Target, a DUF4907 domain-containing protein from Flavobacterium sp. 9R: MIINVLTKNCWQNGQQFLKIKYKNGLPALVFAFFLYACSPKKEYQLETIKVNNGWGYTITLGDKTIIKQTIIPVISKEKSFETEKDALKLGTLVVDKLNHDLSPTITKKDIILLAIKI

Starting binder, a nanobody of 123 residues: QVQLQESGGGLVQAGGSLRVSCAASGRTSDILAMAWFRQAPGKEREFLAAMLLVLTAKYGDSVRGRFTISRDYAKNSVDLQLDGLRPEDTAVYYCAASDNPYNVVNLESYEYWGQGTQVTVSS

The two are predicted to dock like this:
């Protein structure tokens, strides 16, 4: 009897074979079952946050905060995002990059393309 | 304030391919997700694919592996490549856009819609 399939790597590894012996006279289908331990796939989650003089965002993976950004990057002064929308726009780009294993580094070009108020 | 215009629909034989395109105009810097849906006669509008900004894509289960979404950020456009087409893919294909990156598979998340482009797949 297959008991648990719990890991995120159950189908990707293919190394975890559970061989189950049948009693005489039972169908052979049960011995083809594989026991896997799989975690659900985790996704980056973006939330905007209110800060003293504006907005920022956090990005979490599972229950772990990966990024907390309270200041607009790449500009010369320390300034928070003027609007929640601007924080959401830049945070969305960072998630987009992280989903593709790219550096979450923001450039001045990114600020211009997203029309972030500075 | 965002306008969407689809193009590239038409008639194609089963097993064939087609590319539908969606051009966005207006305040496009606020768009955080773009998506494709379709609606066959007598059916509900079905999610096909969504693109988060320029890289991250999600696909509906019925089209996974056959359809590919891509976005050309310089042209403010999103395309859907339709491969391995079957007669049951016959539908009006709709482009949608949202200024919100959440719940991109739900049609309720989209504020802006195009008028649709017909795709007809003959057997």
């Amino acid at each position: 009897m297959i008991i648990n399939v719990l890991t995120k790597n159950c189908w990707q590894n293919g190394q975890q074979f559970l061989k189950i012996k049948y009693k005489n006279g039972l169908p052979a289908l049960v011995f083809a079952f594989f026991l896997y331990a799989c975690s659900p796939k985790k996704e980056y989650q973006l939330e905007t946050i209110k800060v003293n003089n504006g907005w920022g965002y956090t990005i979490t993976l599972g229950d772990k905060t990966i990024i907390k950004q309270t200041i607009i990057p790449v500009i010369s002064k320390e300034k928070s995002f003027e609007t929640e929308k601007d924080a959401l726009k830049l945070g969305t780009l960072v998630v987009d990059k992280l989903n593709h294993d790219l550096s979450p580094t923001i450039t001045k070009k990114d600020i211009i393309l997203l029309a972030i108020k500075i | 304030q965002v306008q969407l215009q689809e193009s590239g629909g038409g008639l194609v034989q089963a097993g064939g391919s087609l590319r539908v395109s969606c051009a966005a105009s207006g305040r496009t810097s606020d768009i955080l997700a773009m998506a494709w849906f379709r609606q066959a006669p007598g059916k509900e509008r079905e999610f096909l694919a969504a693109m988060l900004l320029v890289l991250t894509a999600k696909y509906g289960d019925s089209v996974r592996g056959r359809f590919t979404i891509s976005r050309d950020y310089a042209k403010n456009s999103v395309d859907l490549q339709l491969d391995g087409l079957r007669p049951e893919d016959t539908a009006v294909y709709y482009c949608a856009a949202s200024d919100n990156p959440y719940n991109v598979v739900n049609l309720e998340s989209y504020e802006y819609w195009g008028q649709g482009t017909q795709v007809t797949v003959s057997s």

The site centres on a helical face of the target running from K85 to H100. It is charged at K85, K89 and D96, with nonpolar surface around L88, T92 and L93. Beside it lie a strand carrying L46 and a helical stretch carrying L113 and L114. The nanobody, numbered sequentially rather than by an antibody scheme, reaches the site with all three CDR loops and framework residue Y73. Every structure and outcome described here is computed, and none has been tested at the bench.

The starting nanobody serves as the working design, and the first edits to it are L32F+D99W. In CDR1, L32 rests against the target's L88, K89 and T92, while D99 in CDR3 forms a salt bridge with the target's K85. Predicted affinity falls sharply, and the variant cannot be placed reliably on the target. Tryptophan cannot keep the ion pair, and phenylalanine may crowd the helix, but the two effects cannot be separated.

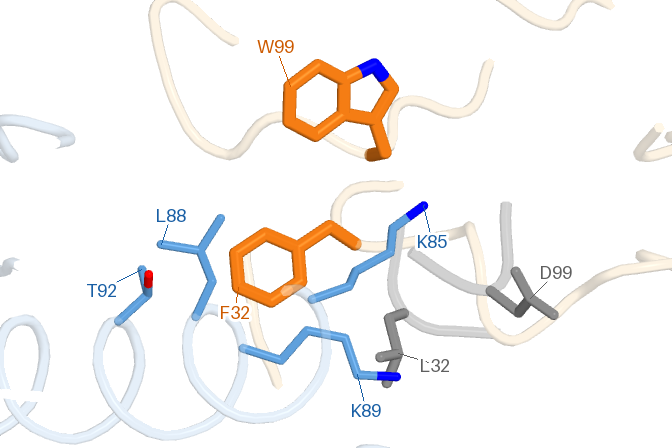
L32F+D99W near target K85, L88, K89 and T92, with old side chains in gray, new ones in orange and target residues in blue. Only one of the repeated predictions is pictured each time, with dashes for its possible hydrogen bonds; the text goes by what most predictions agree on, which may be fewer bonds.

L52Y+T56R alters CDR2, where L52 contacts the target's T92 and T56 hydrogen-bonds to the target's D96 and N99. The result is a large decrease in predicted affinity, with no dependable binding geometry. Arginine might seem a natural partner for an aspartate, but both replacements may be too big for a loop lying so close to the helix.

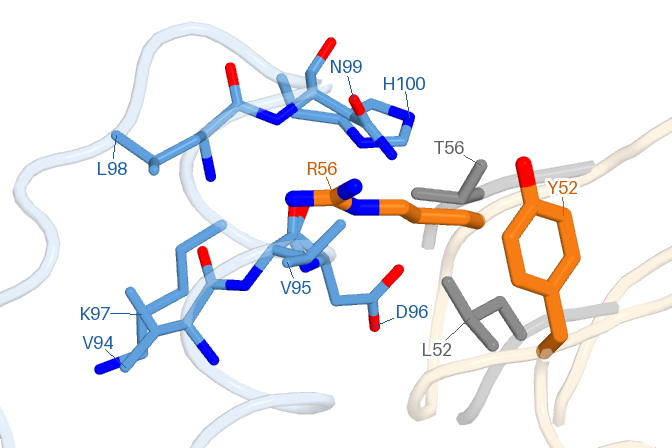
L52Y+T56R overlaid on the earlier pose, near target D96, N99 and H100.

L52H changes only the leucine that meets the target's T92. Predicted affinity again falls steeply, and the orientation of the binder becomes uncertain. This single edit suggests that a rigid, polar ring is a poor substitute for leucine's nonpolar contact.

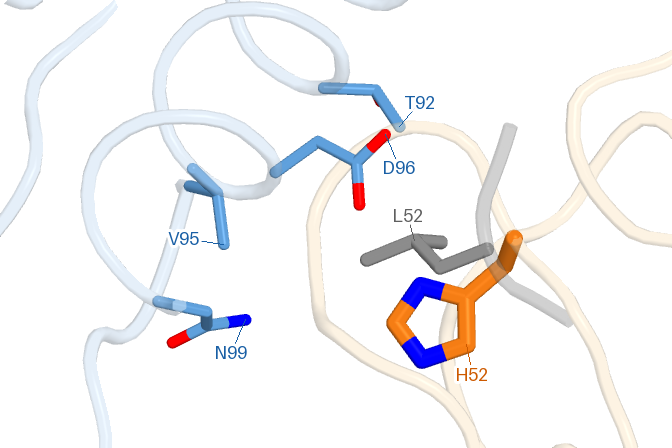
L52H overlaid on the earlier pose, near target T92, V95, D96 and N99.

S29M replaces a CDR1 serine that only grazes the target's K89, L114 and A115. Predicted affinity decreases greatly, and no convincing complex emerges. Such light contacts do not explain the loss, though the position may lack room for a long side chain.

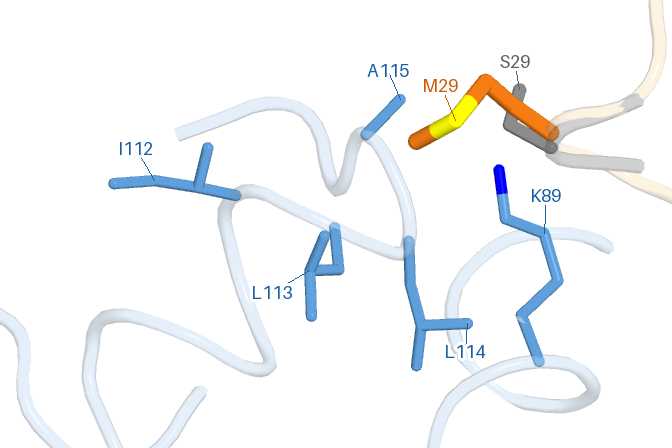
S29M overlaid on the earlier pose, near target K89, L113, L114 and A115.

In Y102K+L107A, both edits lie in CDR3. Y102 hydrogen-bonds to the backbone of the target's L46 and leans on L46 and L88, whereas L107 has no lasting contact. Predicted affinity falls, and the binding mode is left unresolved. Losing a ring that links strand to helix is the likelier cause, although L107 could help to shape the loop.

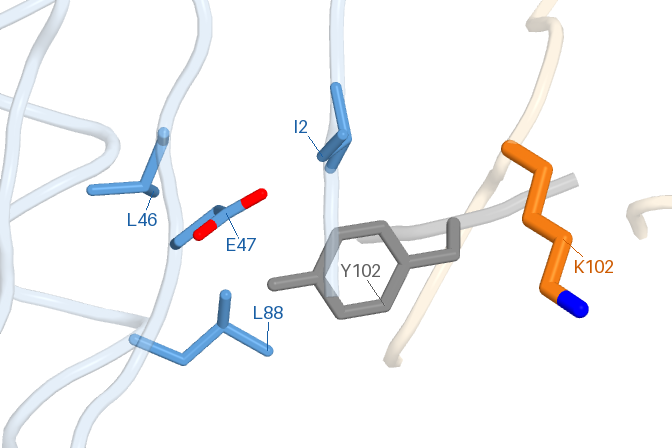
Y102K with target I2, L46, E47 and L88.

D99E+E108P lengthens the acid paired with the target's K85 and replaces a glutamate that has no regular partner on the target. Predicted affinity rises, and this becomes the working design. E99 keeps the salt bridge and adds a backbone hydrogen bond with K85, while P108 stays clear of the interface. The longer acid may meet the lysine more comfortably, or proline may stiffen CDR3.

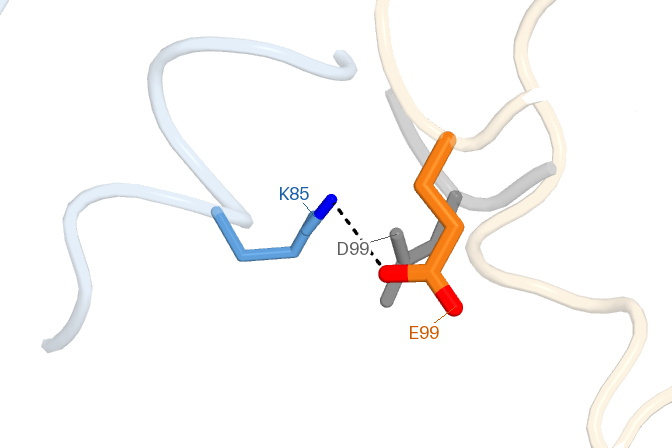
D99E beside target K85.

V54I+Y102S enlarges a CDR2 valine whose backbone bonds to the target's D96, and replaces the tyrosine lying on the target's L46 and L88. A steep fall in predicted affinity follows, without a trustworthy pose. Serine is probably too short to cover either leucine, but the isoleucine may also contribute.

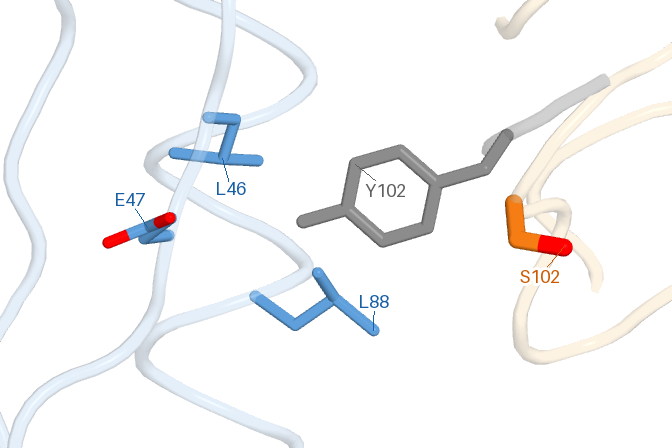
Y102S with target L46, E47 and L88.

L32G+L52V trims two binder leucines, the first in contact with the target's L88, K89 and T92 and the second with T92. Predicted affinity decreases sharply, and the model finds no clear way to dock the variant. The smaller residues presumably leave gaps along the helix, and glycine may also loosen CDR1.

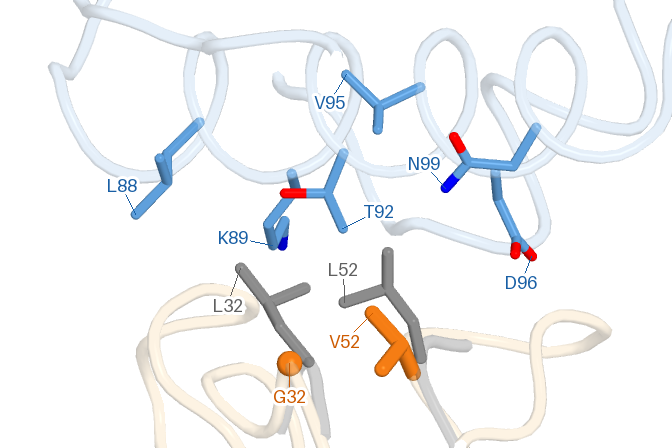
L32G+L52V overlaid on the earlier pose, near target L88, K89, T92 and D96.

V54M acts on the valine whose only contact is its backbone hydrogen bond to the target's D96. Predicted affinity increases, and the edit joins the working design. M54 preserves that bond and reaches the target's L93 and L113. A long, flexible side chain appears to find nonpolar surface beyond the reach of valine.

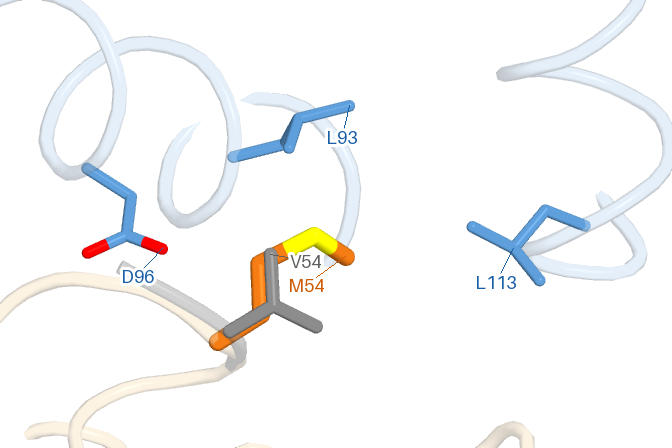
V54M with target L93, D96 and L113.

L53G+P101S changes a CDR2 leucine lying against the target's T92, L93 and L114, and a CDR3 proline lying against L88 and T92. Predicted affinity falls far below that of the working design, and the docking is too uncertain to interpret. Both edits remove nonpolar surface and free the backbone, so either could be responsible.

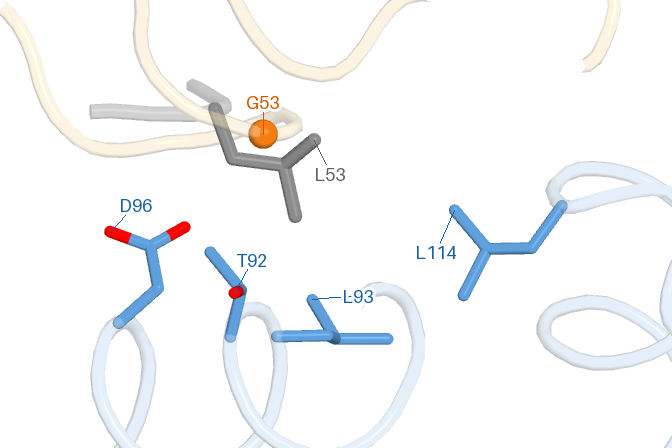
L53G with target T92, L93, D96 and L114.

N100Q+V104L lengthens two CDR3 residues, neither of which touches the target consistently. Predicted affinity rises, and both edits are carried forward. Q100 just brushes the target's L88, and L104 makes no steady contact. The contacts do not account for the gain, which may arise within the loop.

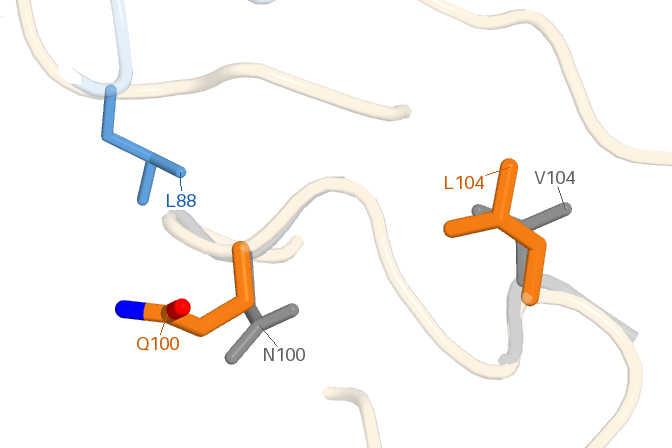
N100Q+V104L with target L88.

Next comes S29G+L55I. In the working design, S29 makes a backbone hydrogen bond with the target's K89, while L55 in CDR2 both nestles against the target's D96 and H100 and makes backbone hydrogen bonds with them. Predicted affinity decreases. G29 keeps its bond and I55 keeps the packing, but the bond to H100 disappears. Branching next to the backbone may disturb the fit of CDR2, though a more flexible CDR1 could also carry a cost.

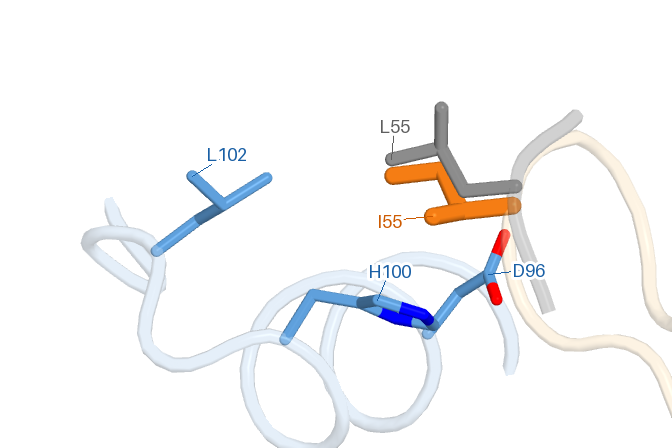
L55I with target D96, H100 and L102.

L55H+P101S replaces that same leucine at the target's D96 and H100, together with the proline over L88 and T92. Here predicted affinity falls by a wide margin. H55 retains the leucine's contacts and adds a hydrogen bond to D96 and a contact with the target's L102, but S101 hardly reaches the helix. The binder shifts, so that T56 loses its bond to the target's N99 and Y102 lets go of L46 and L88. Local gains seem unable to offset losses across the interface.

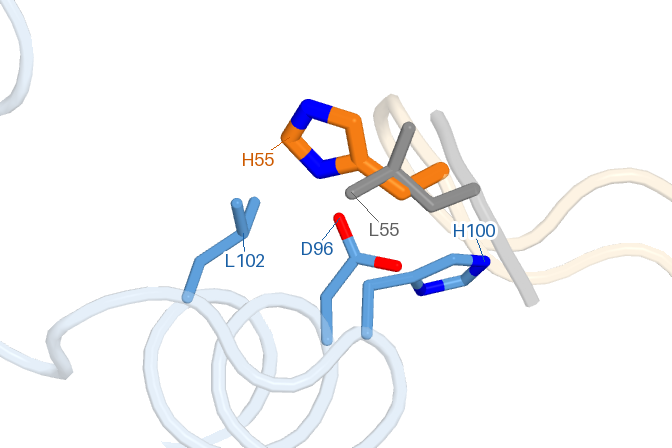
L55H with target D96, H100 and L102.

T56S+P101A shrinks the threonine that bonds to the target's D96 and N99 and rests on N99, along with the proline covering L88 and T92. The decrease in predicted affinity is large. The binder moves, leaving S56 bonded only to D96 and A101 against the target's I3. Backbone hydrogen bonds from M54 to D96, L55 to H100 and Y102 to L46 all vanish. Proline may help set the binder's position, although it is never edited alone.

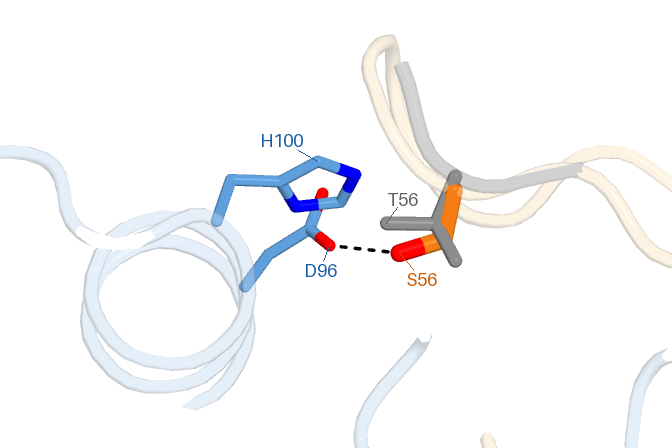
T56S with target D96 and H100, the old binder overlaid on the new pose.

L55W+Y102E edits both ends of the interface: the leucine at the target's D96 and H100, and the tyrosine that bonds to L46 and covers L88. Predicted affinity falls. W55 spreads over the target's L93, D96, K97, H100 and L102 but lacks the backbone bond to H100. E102 only skims the target's I2, I3 and N4, and P101 comes off L88. The broader CDR2 contact apparently does not repay these losses.

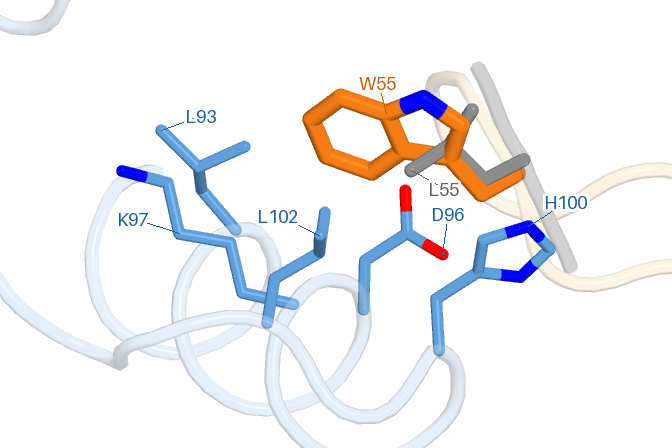
L55W with target L93, D96, K97, H100 and L102, the old binder overlaid on the new pose.

S29Q+L32Q puts glutamine in place of the serine with a backbone bond to the target's K89 and the leucine against L88 and K89. Predicted affinity decreases steeply, and no well-defined complex results. A long side chain may again crowd position 29, while an amide at 32 probably suits the nonpolar patch poorly.

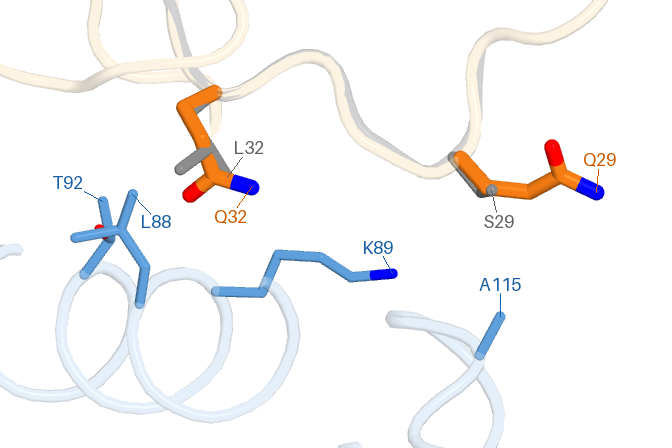
S29Q+L32Q overlaid on the earlier pose, near target L88, K89, T92 and A115.

The best design overall carries V54M+D99E+N100Q+V104L+E108P: QVQLQESGGGLVQAGGSLRVSCAASGRTSDILAMAWFRQAPGKEREFLAAMLLMLTAKYGDSVRGRFTISRDYAKNSVDLQLDGLRPEDTAVYYCAASEQPYNLVNLPSYEYWGQGTQVTVSS

Its predicted affinity rises far above that of the start, although its interface is modelled with only moderate confidence. The packing of M54 and the backbone bond of E99 do not persist in this model, so those explanations remain tentative.

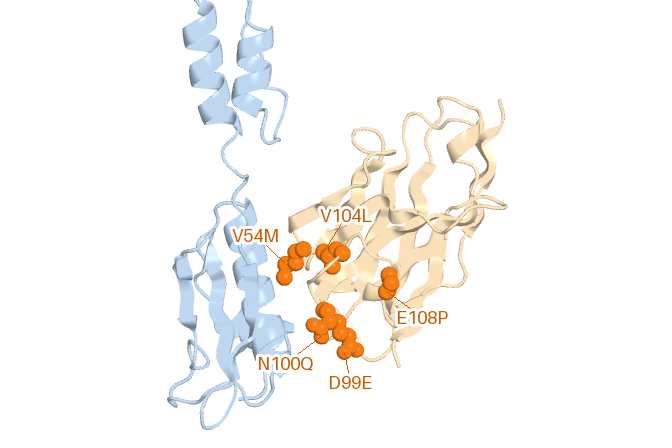
The final complex, with the target in pale blue, the binder in pale orange and side chains that differ from the start as orange spheres.

For this target, the predictions favor a nonpolar centre flanked by polar anchors. Binder L32, L52, L53 and P101 cover the target's L88, T92 and L93, with Y73 against L113 and L114. Acids at binder positions 30 and 99 pair with the target's K89 and K85. Methionine at 54, leucine at 55 and threonine at 56 support the hydrogen bonds to the target's D96, N99 and H100, and tyrosine at 102 ties the target's L46 to L88.

The predictions argue against long side chains at binder position 29, rings at 52, shrinking the nonpolar centre, and replacing P101 or Y102. Most of this evidence comes from paired edits, and only S29M, L52H and V54M stand alone. The favored changes are modest ones that leave the existing anchors in place.